Interviewer: The target is a signal transduction histidine kinase dimerisation/phosphoacceptor domain-containing protein from Gemmatimonadota, possibly just one domain of it: MTTSNESNELAAIRQAARGIAHDFNNVLAAIKGNADLLLMGLPAGDPLYEDAEEIVRAVDRAAPLIERLLALGRNAPQPEDE

The starting design is an 81-residue minibinder: EEEEEEEEEEDEEEEEEMEEILEAMEKELKYISKLIKKLLKKSPKNPKIGRILRRQLKIIKNFLKKLKRSRKRIEKRKRRR

Backbone model:
Amino acid sequence: MTTSNESNELAAIRQAARGIAHDFNNVLAAIKGNADLLLMGLPAGDPLYEDAEEIVRAVDRAAPLIERLLALGRNAPQPEDE
Amino acid sequence: EEEEEEEEEEDEEEEEEMEEILEAMEKELKYISKLIKKLLKKSPKNPKIGRILRRQLKIIKNFLKKLKRSRKRIEKRKRRR
């Protein structure tokens, strides 16, 4: 029956999405950690310094996507604060 | 009956938001990849920095493949509706 099969697929997609959120978090943490290490080793005024800082800012900008994805699948009546 | 329609609309809204979030994740990682490639181009004579940055690019590439597979699952389900 279509409803039963579709419910199983949606549940699998929700589970995959939670795994993606965790993997995304790990990827961002690694990028930020390496960028922070570069910043610690670069002299002031080095052209790489600004580019490494921009990577950290981009990571920070992307991080809220993790919470948005994790909030899905709860299908709760309070989506605004999550 | 009205409950069933609301549930289906909530599932469709969830799928659309999930697709939107995955697309945003992909766009952000592609932007970060551009920044890392810029660092590689400007890299000083430090091969350790180059190895770290190339490893990061590979990790991002592998994750983007996972994202693409998940987005295809959602698209396949949308077509069956």

How does it sit?

Designer: Its two helices lie along the target's helices. On the first, binder Met18, Ile21, Met25 and Ile32 cover a hydrophobic strip that includes target Leu72, Leu69, Leu65, Phe24 and Ile31. On the second, Phe63 rests against target Ile20, Phe24 and Val27. Salt bridges line the edges. All structures and binding effects here are computed, not measured.

Interviewer: The first step substitutes binder Ile32→Tyr and Ile74→Pro. What happens?

Designer: The modelled interface deteriorates. Tyr32 keeps the isoleucine's contacts with target Ile31, Ala58 and Val59, adding Leu28 and a hydrogen bond to the Ala58 backbone. Pro74 loses target Ile13, as does binder Met18. Proline may disturb the second helix, or tyrosine may crowd its site. The starting design remains the running best.

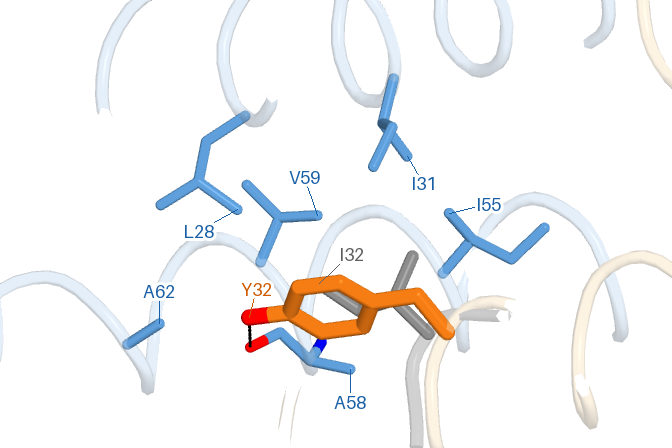
Ile32→Tyr near target Leu28, Ile31, Ala58 and Val59, with the old side chain gray, the new one orange and target residues blue. These views use one predicted model apiece and draw its polar contacts as dashes; only those that persist from model to model count as bonds in the text.

Interviewer: What about Leu39→Met with Phe63→Glu?

Designer: The pair is level with the running best by the score, and is not kept. Met39 retains target Leu48 and Asp51 while trading Ile55 for Ala52. Glu63 gives up target Ile20 and Phe24 and brings a negative charge close to Asp23. That looks unfavorable, and the contacts leave the tie unexplained.

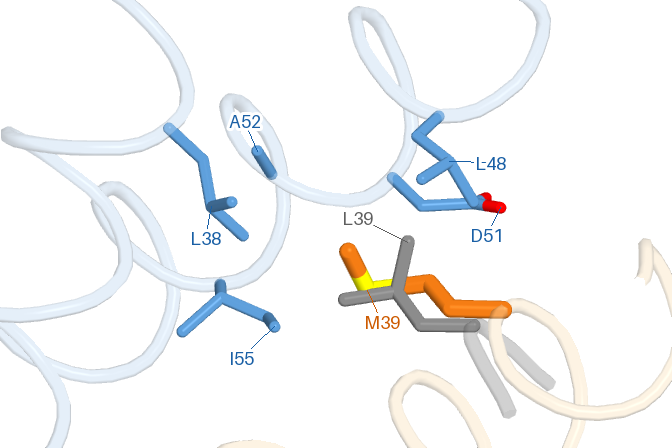
Leu39→Met beside target Leu48, Asp51, Ala52 and Ile55.

Interviewer: And Glu10→Asp with Tyr31→Phe?

Designer: The design is about as likely to bind, by the model, so neither carries forward. Binder position 10 goes from no stable contact to grazing target Pro77. Without the hydroxyl, Phe31 loses the hydrogen bond and packing with target Glu54, though it still touches Ala58. That bond seems dispensable.

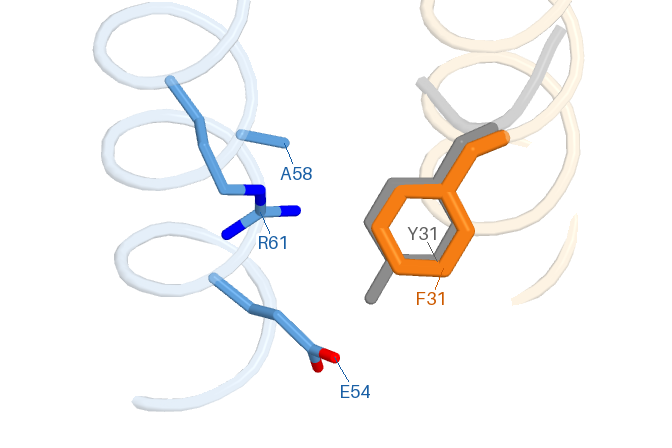
Tyr31→Phe with target Glu54, Ala58 and Arg61.

Interviewer: How do Glu17→Gln and Tyr31→Ala fare?

Designer: The modelled interface holds steady, and the running best stays. Neutral Gln17 loses the salt bridge to target Arg68 but still lies against Leu72. Ala31 is too short to reach target Glu54 or Ala58, which suggests that even the ring contributes little.

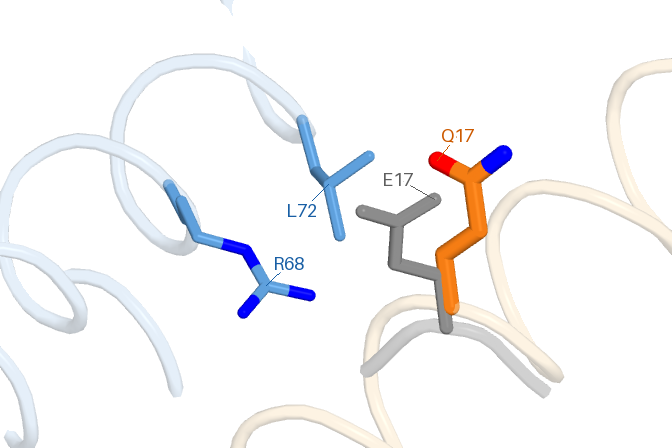
Glu17→Gln beside target Arg68 and Leu72.

Interviewer: Suppose Glu17→Gln comes with Lys42→Ala?

Designer: By the score it is another tie, and is set aside. Gln17 again gives up the bridge to target Arg68, and Ala42 drops the one to Asp51 while keeping Leu48. Salt bridges at an interface's edge compete with water, which may be why these are cheap to lose.

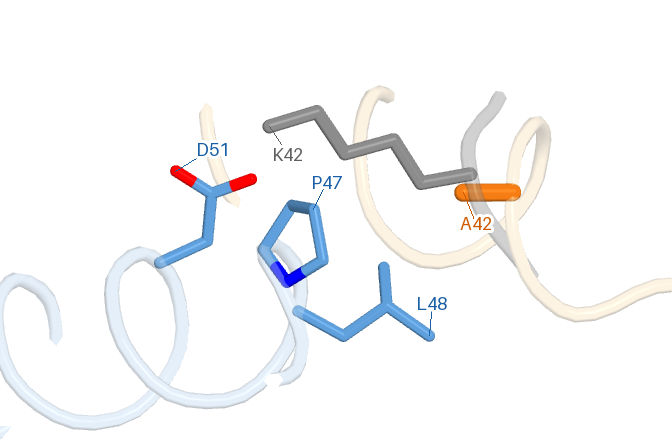
Lys42→Ala near target Pro47, Leu48 and Asp51.

Interviewer: What comes of Leu29→Tyr and Leu53→Gly?

Designer: That design is less likely to bind, by the model, and is dropped. Leu29 touches target Phe24; Tyr29 also reaches Val27 and Leu28 and hydrogen-bonds to the Phe24 backbone. Gly53 loses only a glancing contact with target Leu38, but glycine tends to destabilize helices. Either that or the ring's bulk could outweigh the added contacts.

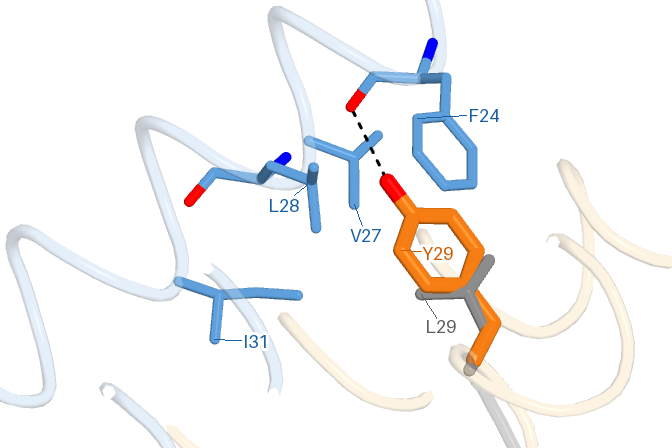
Leu29→Tyr among target Phe24, Val27, Leu28 and Ile31.

Interviewer: And Glu17→Asp with Phe63→Trp?

Designer: The result is inferior by the score, so both are discarded. The shorter Asp17 reaches neither target Arg68 nor Leu72. Trp63 keeps target Ile20 and Asp23 but loses Phe24 and Val27. The larger ring may not settle where phenylalanine does, though the two effects are not separated.

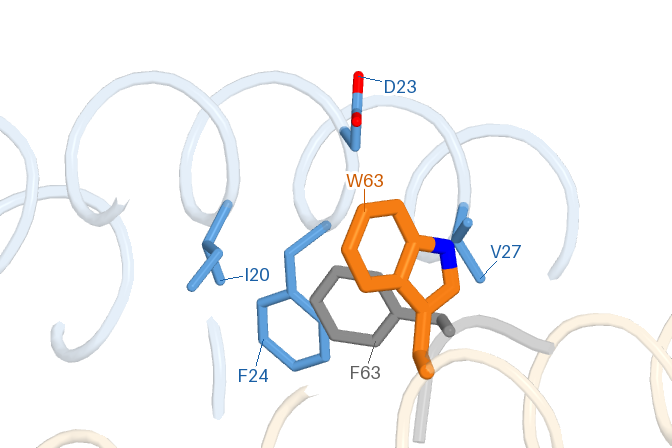
Phe63→Trp with target Ile20, Asp23, Phe24 and Val27.

Interviewer: What do Glu28→Ala and Arg77→Thr do?

Designer: They leave the modelled interface about as good as before, and are not adopted. Ala28 loses the salt bridge to target Arg61 and only skims Ala62. Arg77 merely brushes target Glu6, Glu9, Leu10 and Ile13, whereas Thr77 sits against Ile13. Binder Arg73 loses that same residue, perhaps cancelling any gain.

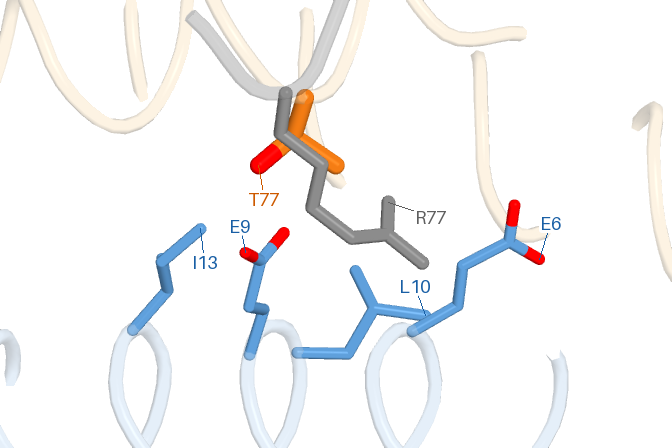
Arg77→Thr near target Glu6, Glu9, Leu10 and Ile13.

Interviewer: How about Glu17→Asp with Ile32→Val?

Designer: By the model, binding is about equally likely, and the running best stands. Asp17 lacks the bridge to target Arg68 but here keeps Leu72. The smaller Val32 holds target Ile31 and lets go of Ala58 and Val59, so the site appears to tolerate some trimming. The tie also tilts suspicion toward Trp63 in the earlier Asp17 design.

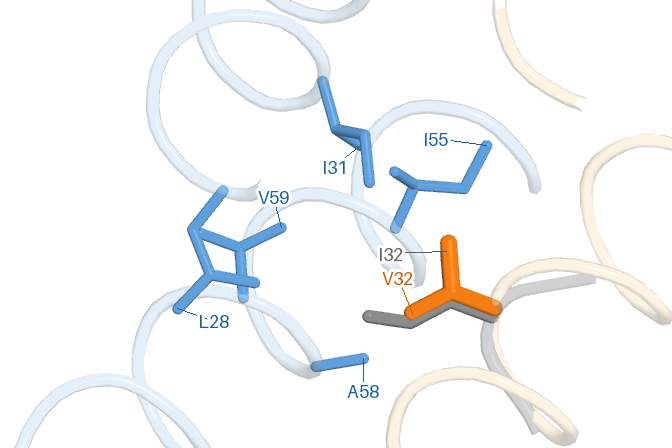
Ile32→Val beside target Ile31, Ala58 and Val59.

Interviewer: Where do Glu28→Asn and Phe63→Leu lead?

Designer: To a design neither superior nor inferior by the score, which is not retained. Asn28 exchanges target Arg61 and Ala62 for Phe24 and a hydrogen bond to the Ala58 backbone. Leu63 loses target Ile20 but keeps Asp23, Phe24 and Val27. An aromatic ring seems optional there.

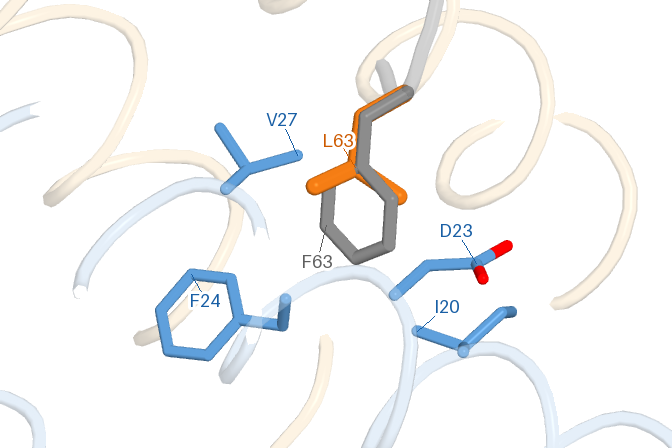
Phe63→Leu against target Ile20, Asp23, Phe24 and Val27.

Interviewer: And Glu20→Arg with Ile49→His?

Designer: There is no real change in the modelled interface, and the running best stays. Binder Glu20 only grazes target Arg68, and Arg20 has no lasting contact, so reversing the charge probably matters little. His49 leans on target Leu38 as the isoleucine does.

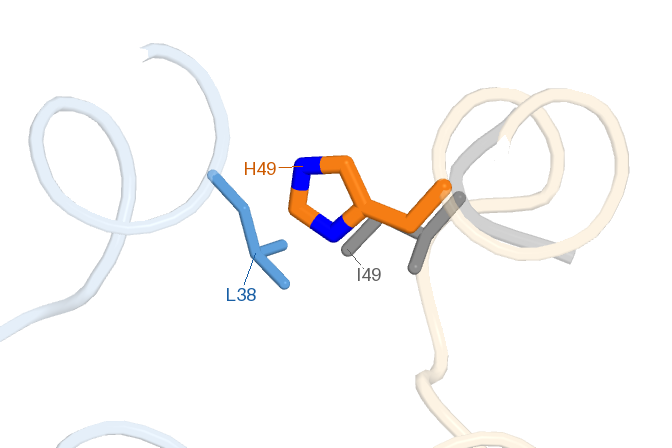
Ile49→His next to target Leu38.

Interviewer: What follows from Leu29→Trp and Arg80→Lys?

Designer: The design is far less likely to bind, by the model, and is rejected. Trp29 spreads from target Phe24 onto Val27, Leu28 and Ile31, while binder Leu22 loses target Ile20 and Leu69, and binder Glu28 loses Ala62. Lys80 gives up the salt bridge to target Glu9. The big ring may wedge the helices apart, which would fit the Tyr29 result, although neither ring appears without a second substitution.

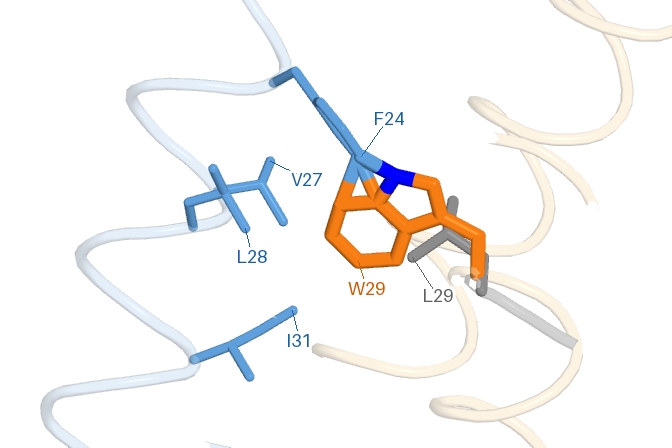
Leu29→Trp among target Phe24, Val27, Leu28 and Ile31.

Interviewer: What about Met18→Phe with Ile21→Asp?

Designer: The modelled interface deteriorates, and neither is kept. Phe18 retains target Ile13, Ala17 and Leu72 and adds Ala16, Ile20 and Leu69. Asp21 forms a salt bridge with target Arg68 but loses Leu65 and Leu72. Placing a carboxylate among leucines is a plausible cost, since it must shed water, though crowding by Phe18 is also possible.

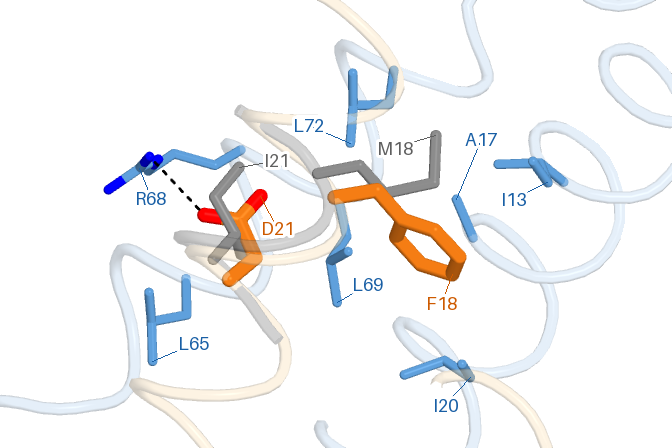
Met18→Phe and Ile21→Asp with target Ile13, Ala17, Ile20, Leu65, Arg68, Leu69 and Leu72.

Interviewer: And Glu10→Arg with Ile74→Val?

Designer: The score puts this on a par with the running best, which stays. Arg10 just skims target Pro77, where the glutamate has no stable partner. Val74 loosens the contact with target Ile13, apparently at little cost.

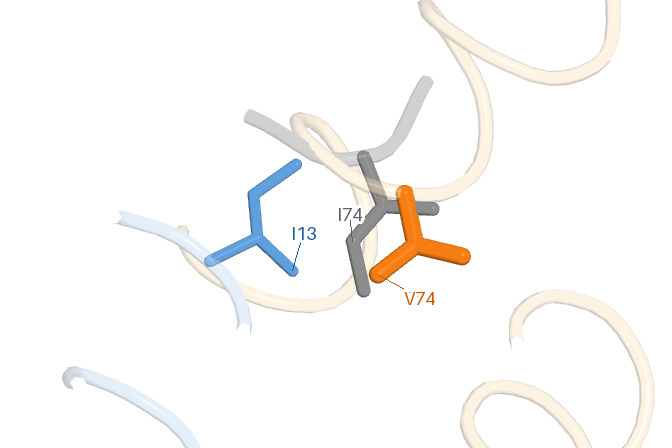
Ile74→Val beside target Ile13.

Interviewer: What happens with Leu39→Met and Arg77→Tyr?

Designer: This design is superior by the score and becomes the running best. Met39 again trades target Ile55 for Ala52. Tyr77 turns the arginine's light touches into firm packing on target Glu6, Glu9, Leu10 and Ile13. Binder Arg73 gains a salt bridge to target Glu9, and binder Lys42 touches Pro47 and hydrogen-bonds to its backbone. Tyrosine suits such a mixed patch, with a ring for the nonpolar side chains and a hydroxyl that tolerates polar surroundings. It may be the main contributor, but Met39's earlier tie includes Glu63, so the credit stays uncertain.

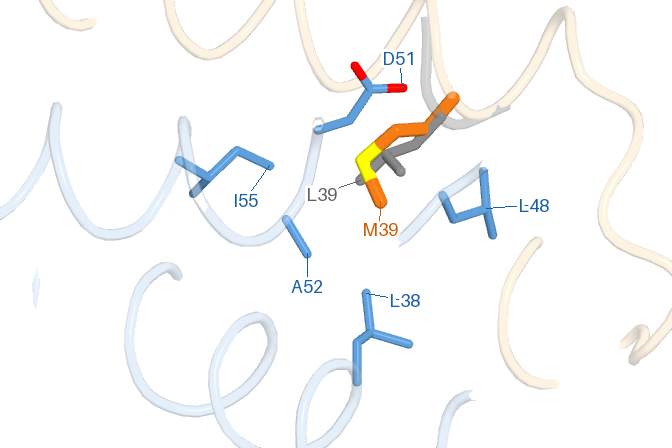
Leu39→Met with target Leu48, Asp51, Ala52 and Ile55.

Interviewer: On that background, what do Gln56→Met and Ser70→Phe do?

Designer: The modelled interface improves, and both join the running best. Met56 gives up the glutamine's hydrogen bond to the target Ala30 backbone, keeps Ile31 and Asn34, and adds Ala35 and Ile55. Ser70 scarcely reaches target Ala16 and Ile20, whereas Phe70 covers both, plus Ile13 and Ala17. The small alanines probably leave room for a ring. Nearby, binder Ile49, Ile52 and Ile59 gain target Leu42, Leu38 and Ile31 respectively, though binder Ile32 loses Ile31. Both substitutions put hydrophobic side chains on largely nonpolar surface, and either or both could explain the gain.

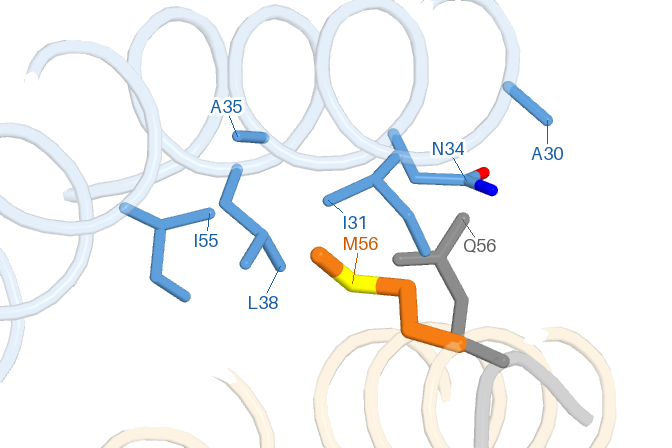
Gln56→Met among target Ala30, Ile31, Asn34, Ala35 and Ile55.

Interviewer: Which design is best overall?

Designer: The one carrying Leu39→Met, Gln56→Met, Ser70→Phe and Arg77→Tyr. It is more likely to bind than the start, by the model, and its interface is predicted with confidence.

Its sequence is: EEEEEEEEEEDEEEEEEMEEILEAMEKELKYISKLIKKMLKKSPKNPKIGRILRRMLKIIKNFLKKLKRFRKRIEKYKRRR

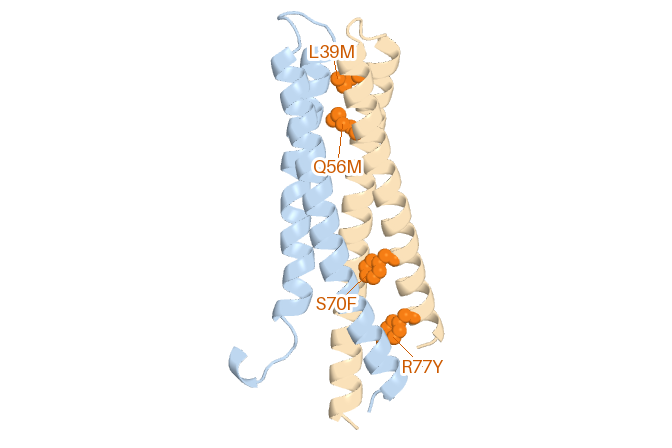
The whole final complex, with the target pale blue, the binder pale orange and side chains that differ from the start as orange spheres.

Interviewer: So what does this target want from a binder?

Designer: The predictions favor continuous hydrophobic cover from both helices. On the first, binder Met18, Ile21, Met25, Leu29 and Ile32 provide medium-sized nonpolar side chains along the strip from target Leu72 through Phe24 to Ile55, with Met39 against Leu48. On the second, the favored design has methionine at 56 by target Ile31 and Ile55, phenylalanine at 63 and 70 around Ile20, and tyrosine at 77 over Leu10 and Ile13.

Binder positions 10, 17, 20, 28, 31, 42 and 49 look permissive, and 63 also accepts smaller residues. The predictions count against designs with large rings at 29, tryptophan at 63, tyrosine at 32 paired with proline at 74, glycine at 53, or phenylalanine at 18 paired with aspartate at 21, though each warning rests on paired substitutions. Added bulk seems to pay where nonpolar target surface is poorly covered, and to be risky where the binder already fits closely.